# A helical minibinder against a Caenorhabditis japonica CID domain-containing protein

## The starting design

The starting design is an 88-residue helical minibinder directed at a CID domain-containing protein from Caenorhabditis japonica. All structures and binding outcomes here are computational estimates, and none has been measured.

Target sequence: MLLKSAISAGTDEKRVALFYVMNDVVQKAKMKHADMLIPAFQPAVLTAVGIGRKQDKVKLVMKRCIQIFKSRNVFSPASITAMENLLGAF

Starting binder sequence: SEEEEEEAIEKFLIKMFKKLQEIIIESLEKGESAEEIIEKMEKAVKKLTKEFLEKHGGDEIDKEEVMYYIALLMKFATAMLIFLAEDQ

Folding the sequences together gives this model.
């Protein structure tokens, strides 16, 4: 796999695309009965929220994805609350 | 049994993802390049996959399905690596 095209993109636009990739994997794992991976993904998603919340474009995308996580019960209510608090604190 | 096999696959995938996260965090702290870190991640995936198949190499394991999940984990971990590295 070549990562060079992703590396050359602008920082906020690249992070938006990369968060969509992570979201796509989370959604596919949920659909495929791989629910055991969801708790393992949670700390990584939370870390990404903590970093990406500093950039307005990334923050908006993450806010949208977290609302989808919430409505589809992808992550536990406690995990969703942690993500929302972290996003709102910045 | 199928239940025991599914539990073994679950444990394997969780172990692999935790290892990938450790590699990402530790290697970024050392200032390694994304390319060096991806190489470490690929080596870890190959090692863990080999160990798993040696322990559970019966006909009951759907190897194609396991490889699909490994690809998902690697896709997620690579995206996470680049996401975190953008502040570097």
């Amino acid at each position: 796999m070549l990562l060079k095209s992703a590396i050359s993109a602008g920082t906020d636009e690249k992070r938006v695309a990369l968060f969509y990739v992570m979201n796509d994997v989370v959604q596919k794992a949920k659909m495929k009965h791989a629910d055991m991976l969801i708790p393992a993904f949670q700390p990584a998603v939370l870390t990404a929220v903590g970093i990406g919340r500093k950039q307005d474009k990334v923050k908006l995308v993450m806010k949208r994805c977290i609302q989808i996580f919430k409505s589809r019960n992808v992550f536990s209510p406690a995990s969703i609350t942690a993500m929302e608090n972290l996003l709102g604190a910045f | 049994s199928e239940e025991e096999e599914e539990e073994a696959i679950e444990k394997f995938l969780i172990k692999m993802f935790k290892k990938l996260q450790e590699i990402i965090i530790e290697s970024l702290e050392k200032g390694e390049s994304a390319e060096e870190i991806i190489e470490k991640m690929e080596k870890a995936v190959k090692k863990l996959t080999k160990e798993f198949l040696e322990k559970h190499g019966g006909d009951e394991i759907d190897k194609e399905e396991v490889m699909y999940y490994i690809a998902l984990l690697m896709k997620f971990a690579t995206a996470m690596l680049i996401f975190l590295a953008e502040d570097q």

Binder helix 3 lies along a largely hydrophobic, helical face of the target, with Phe76 against target Met22, Val25 and Phe41, and Phe83 among target Leu18, Phe19, Ala48 and Ile51. Helix 1 runs alongside, reaching target Met36, Ala40 and Phe41. At the rim, binder Lys75, Glu86 and Asp87 form salt bridges with target Asp24, Lys14 and Arg15, respectively.

Each variant is compared with its parent, the best design at that point. All swaps are in the binder, and residues belong to the binder unless identified as the target's.

## Helix 3 and the hydrophobic face

The first variant combines L73I, F76Y and F83Y. Leu73 touches target Leu37 and Phe41, while both phenylalanines sit against the hydrophobic face. Set against the parent, it is predicted to be a much weaker binder. Ile73 loses target Phe41, and the tyrosines hydrogen-bond to the target backbone but shed nonpolar contacts, including target Val45, Phe19 and Val58. The new bonds may not repay the cost of burying hydroxyls, although no swap is isolated.

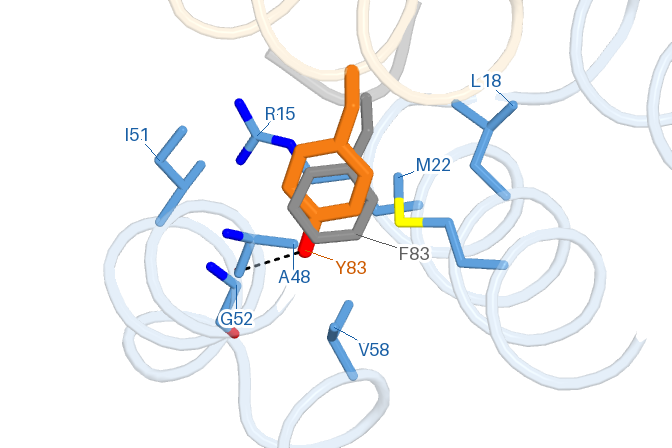
F83Y is shown near target Arg15, Leu18, Ala48 and Gly52, with the old side chain gray, the new one orange and target residues blue. Throughout, dashed lines are the polar contacts of just the one model drawn; the description keeps to bonds found in a majority of the models.

M80F replaces a helix 3 methionine that touches only target Ala44. Given this swap, the binder is predicted to bind better. Phe80 keeps that contact and adds target Met22 and Thr47, suggesting that a broad, rigid ring fills the space more fully than a flexible chain. This variant becomes the parent.

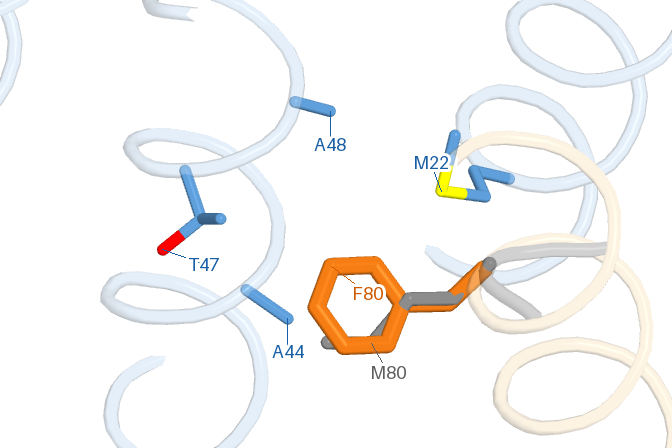
M80F is shown with target Met22, Ala44, Thr47 and Ala48.

E10M, F76L and F83Q alter a helix 1 glutamate beside target Met36 and the rings resting on target Phe41 and Leu18. The predicted binding outlook is strongly negative. Met10 adds target Ala34, but Leu76 retains only target Met22 and Phe41, and Gln83 only target Leu18. Smaller or polar side chains probably leave the hydrophobic face poorly covered.

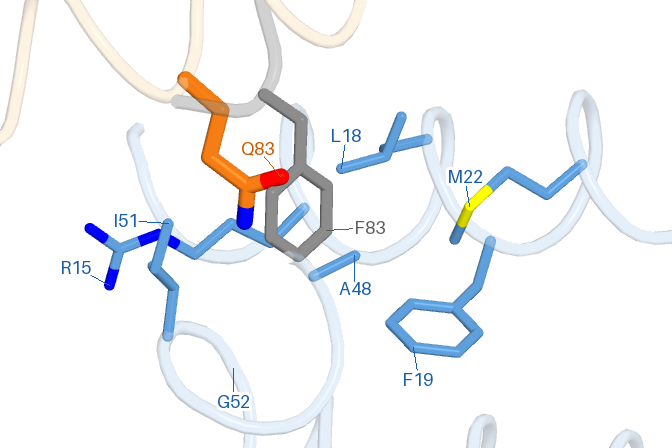
F83Q is shown with target Arg15, Leu18, Phe19 and Ile51.

The next variant carries E10N, Q21K and F80Y. Glu10 meets target Met36, Gln21 on helix 1 grazes target Ala40, Pro43 and Ala44, and Phe80 spans target Met22, Ala44 and Thr47. Swapped into the parent, the set leaves modelled binding about the same and is not kept. Asn10 and Tyr80 preserve the old contacts, and Lys21 hydrogen-bonds to the backbone of target Ala40. Position 80 appears to have room for a hydroxyl.

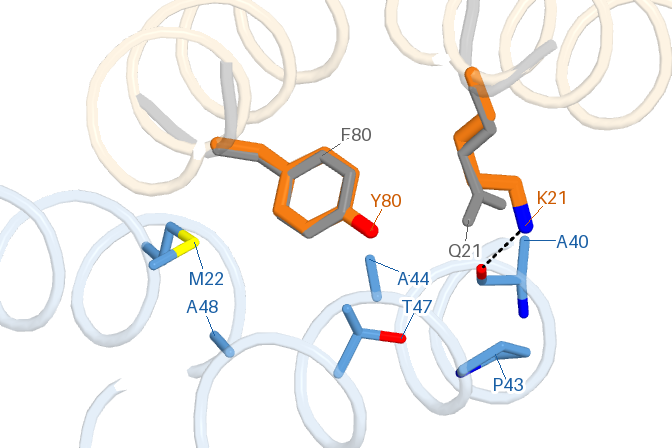
F80Y and Q21K are shown with target Met22, Ala40, Ala44 and Thr47.

F17L, F76Y and F83L change the helix 1 ring against target Ala40 and Phe41, together with the helix 3 rings near target Val25 and Leu18. The resulting complex is predicted to be far looser than the parent's. Leu17 keeps its partners, but Tyr76 loses target Val26 and Val45, and Leu83 holds only target Leu18, Ala48 and Ile51. The helix 3 losses are the more plausible cause.

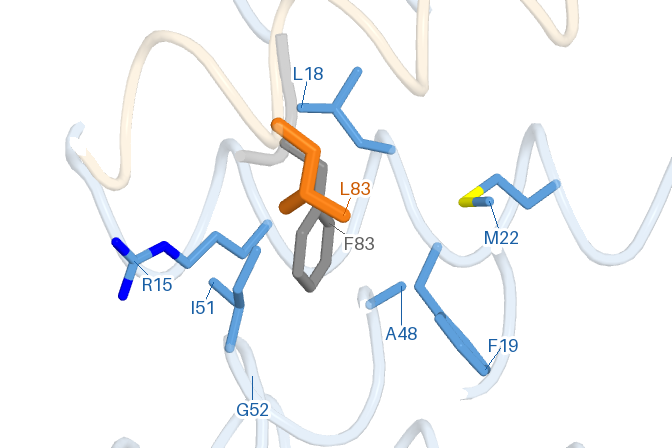
F83L is shown with target Leu18, Phe19, Ala48 and Ile51.

L73V shortens the leucine that contacts target Leu37 and Phe41. It is predicted to leave binding essentially unchanged, and the parent stays. Val73 reaches only target Leu37. The lost contact may matter little because Phe17 and Phe76 also cover target Phe41.

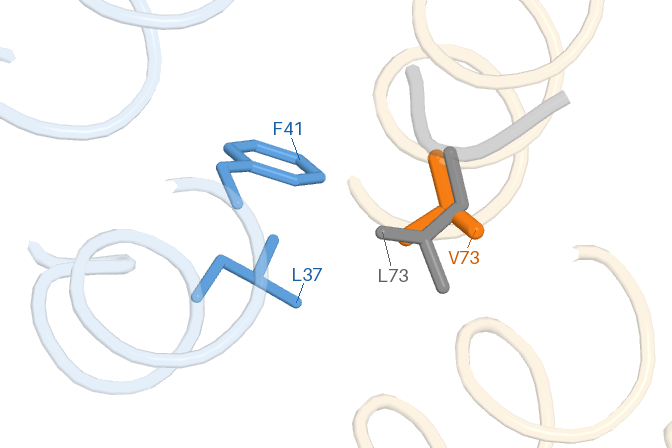
L73V is shown with target Leu37 and Phe41.

## The rim and the aromatic positions

E10K, I14V and E86A come together. Glu10 touches target Met36 and Ile14 only brushes it, while Glu86, at the end of helix 3, meets target Thr11 and Arg15 and pairs with target Lys14. This variant is a stronger predicted binder and becomes the parent. Lys10 and Val14 both rest on target Met36, Tyr69 gains target Lys32, and Ala86 keeps only target Arg15. A closer helix 1 fit may contribute, but credit cannot be assigned. The salt bridge to target Lys14 appears dispensable.

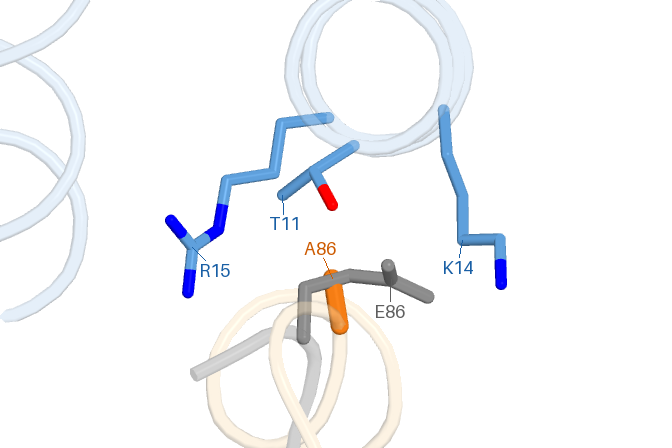
E86A is shown with target Thr11, Lys14 and Arg15.

E64D, Y68D and F80A all lie on helix 3. Glu64 has no lasting target contact, Tyr68 leans on target Lys32, and Phe80 covers target Met22, Ala44 and Thr47. With these swaps, the binder is expected to bind far worse. Asp64 stays unengaged, Asp68 only skims target Lys32, and Ala80 retains just target Met22. Val14 and Leu84 also lose their target contacts. Removing both rings probably costs more packing than an acid near a lysine can restore.

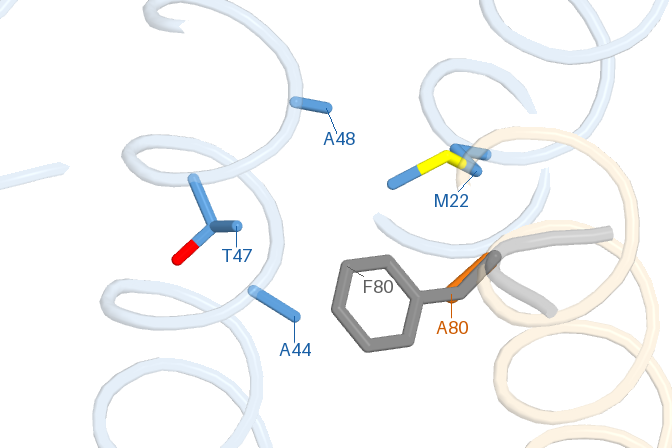
F80A is shown with target Met22, Ala44, Thr47 and Ala48.

F83I acts alone on the ring that lies among target Arg15, Leu18, Phe19, Ala48, Ile51, Gly52 and Val58, at a position with a backbone hydrogen bond to target Arg15. The computed outlook for binding is sharply negative. Ile83 keeps only target Leu18, Ala48 and Ile51, and the hydrogen bond disappears. A new salt bridge from Asp87 to target Lys54 does not compensate. Hydrophobicity alone seems insufficient in a pocket that suits a long, flat ring.

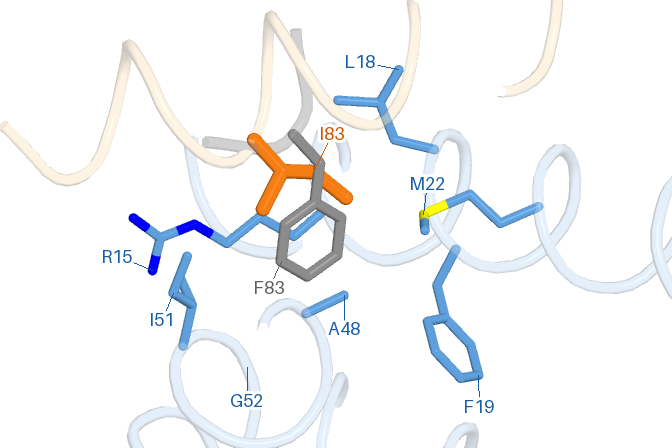
F83I is shown with target Arg15, Leu18, Phe19, Ala48 and Ile51.

F17Y, F80W and F83L replace the phenylalanines against target Phe41, Thr47 and Phe19, respectively. Introduced into the parent, they greatly impair predicted binding. Tyr17 keeps the old contacts, Trp80 trades target Thr47 for a hydrogen bond to the backbone of target Ala44, and Leu83 makes the same reduced contacts as Ile83. An underfilled pocket at 83 could explain the result, so the other swaps cannot be judged.

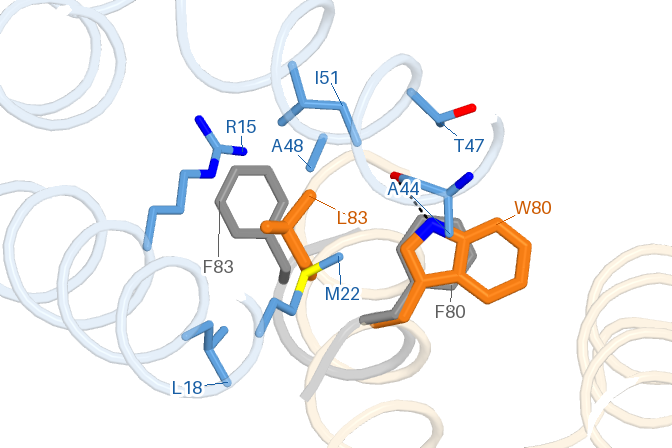
F83L and F80W are shown with target Leu18, Met22, Ala44, Thr47 and Ile51.

L13V, F76Y and F83Y change a helix 1 leucine at the fringe of target Leu37 and the rings that reach target Val45 and Val58. This complex is modelled as much looser than the parent's. Val13 settles against target Leu37, and Tyr83 hydrogen-bonds to the backbone of target Ala48 and Gly52. However, Tyr83 loses target Val58, and Tyr76 loses target Val26 and Val45. Hydroxyls may keep the rings from seating fully, though their separate effects remain unknown.

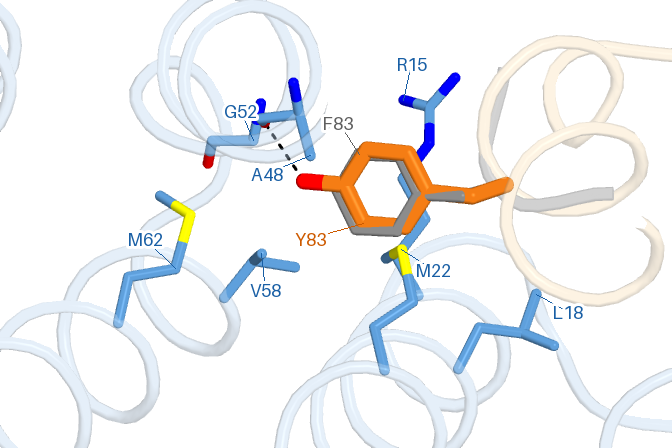
F83Y is shown with target Arg15, Leu18, Ala48, Gly52 and Val58.

K75M replaces a lysine that lies across target Val21 and Val25, pairs with target Asp24 and sits near the like charge of target Lys28. The calculations predict little change in binding, and the parent is retained. Met75 keeps both valine contacts. Losing an attraction and a repulsion together may roughly cancel out.

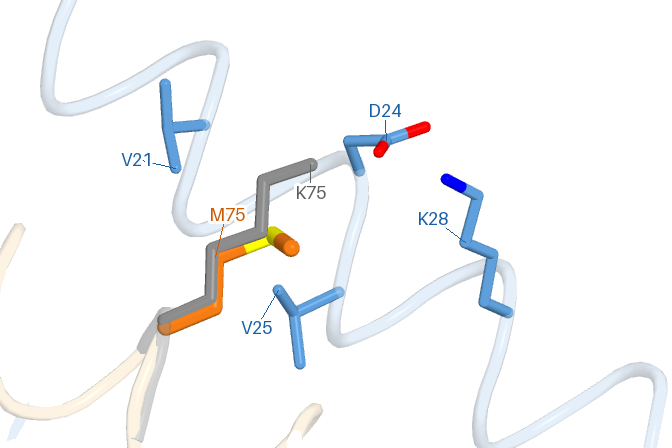
K75M is shown with target Val21, Asp24, Val25 and Lys28.

F80M returns methionine to the position where phenylalanine bridges target Met22, Ala44 and Thr47. Relative to the parent, this variant is expected to be a far weaker binder. Met80 again reaches only target Ala44, supporting the inference that a ring is better at spanning this patch.

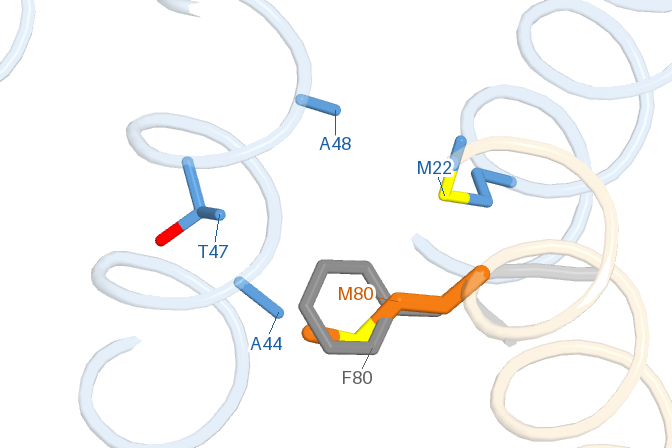
F80M is shown with target Met22, Ala44, Thr47 and Ala48.

## Helix 1 and the flanks of helix 3

Q21V, Y69F and I82E arrive together. Gln21 lies at the margin near target Ala40, Tyr69 touches target Lys32 and Ala34 and hydrogen-bonds to the former's backbone, and Ile82 meets target Leu18. With this set, the binder is predicted to bind better, and it becomes the parent. Val21 has no persistent contact, Phe69 keeps its packing without the hydrogen bond, and Glu82 still touches target Leu18. These contacts do not explain the gain.

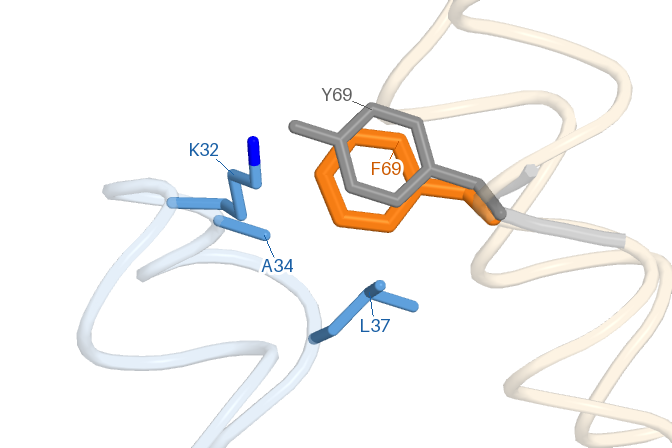
Y69F is shown with target Lys32, Ala34 and Leu37.

E7D shortens a helix 1 glutamate that just reaches target Met36. The computed binding outlook is neutral, so the parent stands. Asp7 makes no regular contact, consistent with a peripheral position that contributes little.

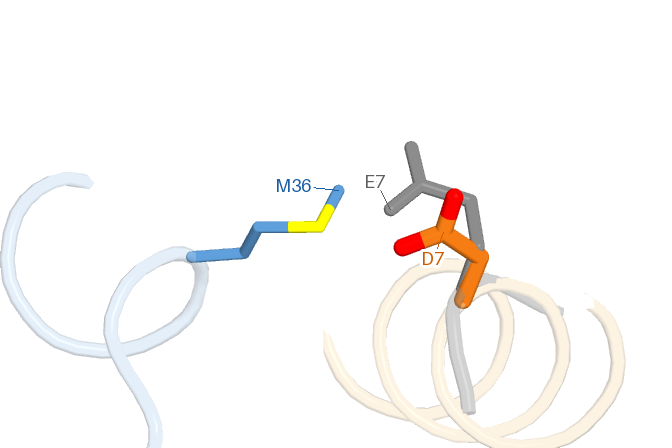
E7D is shown with target Met36.

L13K, L72G and D87E alter a leucine against target Leu37, another against target Val25 and Lys28, and the loop aspartate paired with target Arg15. Placed in the parent, they severely reduce predicted binding. The variant cannot be positioned reliably on the target, so its contacts are unknown. A charge at a nonpolar contact, or a glycine that removes packing and destabilizes helix 3, could be responsible.

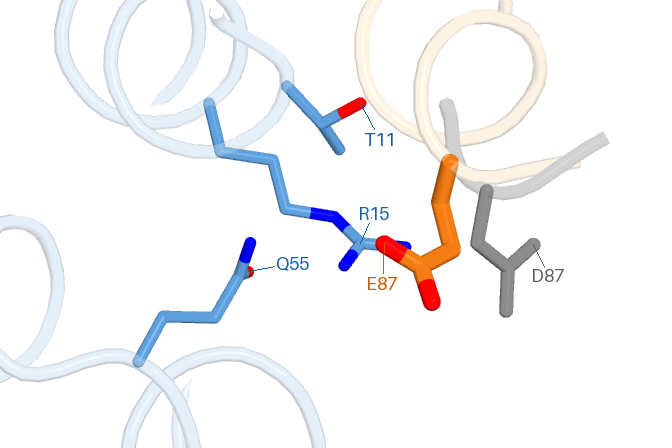
D87E is shown near target Thr11, Arg15 and Gln55, with the variant laid onto the earlier design's pose.

K11I, A79W and A86S change a helix 1 lysine that skims target Met36 and the helix 3 alanines facing target Val21 and Arg15. The complex is expected to be far looser than with the parent. Ile11 is unengaged and Ser86 keeps target Arg15. Trp79 reaches target Leu18, Phe19, Met22 and Ala48 and hydrogen-bonds to the backbone of the first. Meanwhile, Lys75 loses its salt bridge, and Val14 and Phe69 lose contacts. The bulky indole may shift the binder out of place.

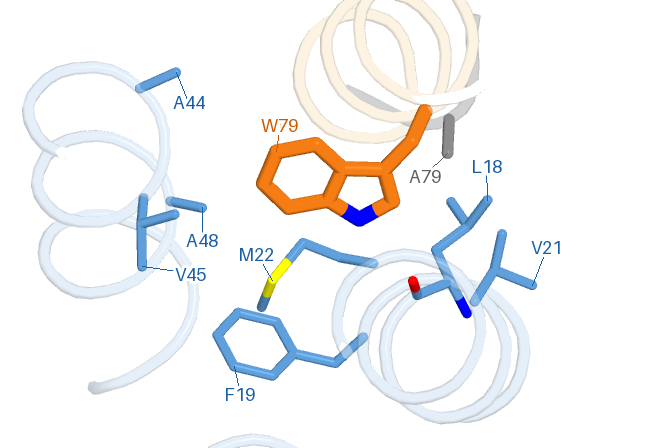
A79W is shown with target Leu18, Phe19, Val21, Met22 and Ala48.

K11E reverses the charge of the lysine at the edge of target Met36. It is predicted to leave binding much as it is and is not adopted. Glu11 forms no stable contact, suggesting that this position is too exposed for its charge to matter.

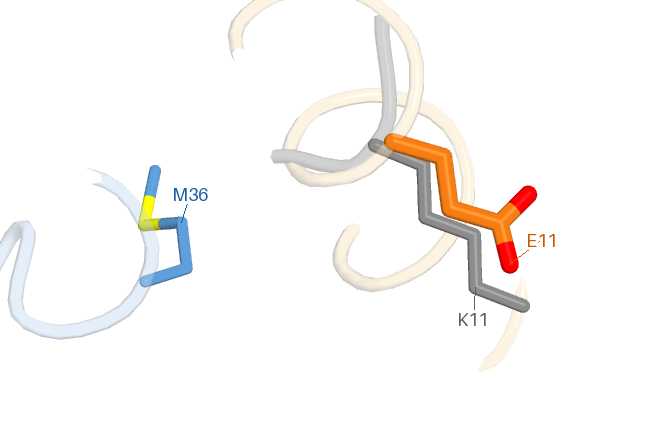
K11E is shown with target Met36.

F80L, F83L and A86E replace the rings against target Thr47 and Phe19 and the alanine beside target Arg15. The variant is a weaker predicted binder than the parent. Leu80 retains only target Ala44, and Leu83 only target Arg15, Leu18 and Ala48. Salt bridges form from Glu86 to target Arg15 and from Asp87 to target Lys54. They may soften the loss of aromatic packing but apparently cannot replace it.

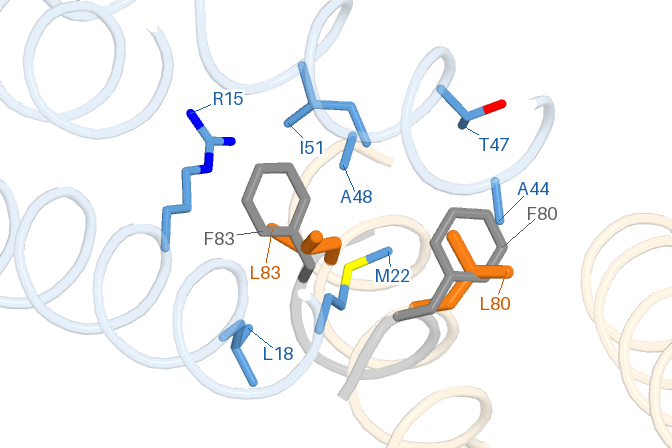
F83L and F80L are shown with target Arg15, Leu18, Met22, Ala44 and Thr47.

## The assembled interface

The best design carries E10K, I14V, Q21V, Y69F, M80F, I82E and E86A. It is predicted to bind far better than the starting design, and its interface is modelled with confidence.

Final binder sequence: SEEEEEEAIKKFLVKMFKKLVEIIIESLEKGESAEEIIEKMEKAVKKLTKEFLEKHGGDEIDKEEVMYFIALLMKFATAFLEFLAADQ

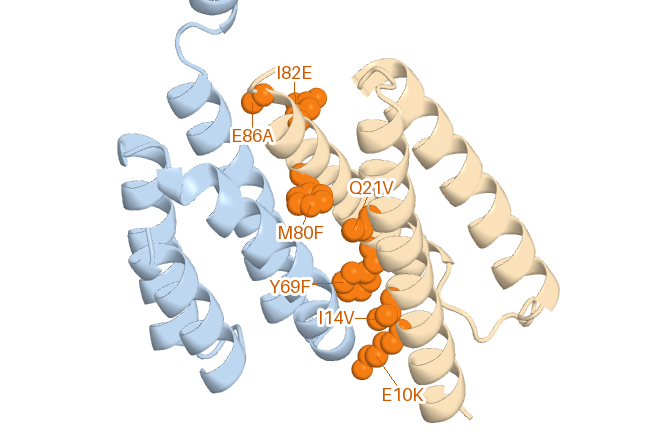
The whole final complex is shown with the target pale blue, the binder pale orange and the side chains that differ from the start as orange spheres.

The predictions favor a row of aromatic rings on binder helix 3. Single swaps support Phe83 in the pocket around target Leu18, Phe19 and Ile51, and Phe80 across target Met22, Ala44 and Thr47, where tyrosine also seems tolerated. Phe76 is the preferred partner for target Val25, Phe41 and Val45, although it is never changed alone.

Around this core, the models favor retaining nonpolar side chains at binder positions 13, 14, 17, 72 and 73, rings at 68 and 69, and a small residue at 79. Positions 7, 11, 73 and 75 tolerate the swaps tried alone. Rim salt bridges appear secondary, though Lys75 and Asp87 keep theirs with target Asp24 and Arg15. The predictions argue against nonaromatic residues at 80 or 83 and, less directly, against tyrosine at 76 or 83, tryptophan at 79, and pairing lysine at 13 with glycine at 72.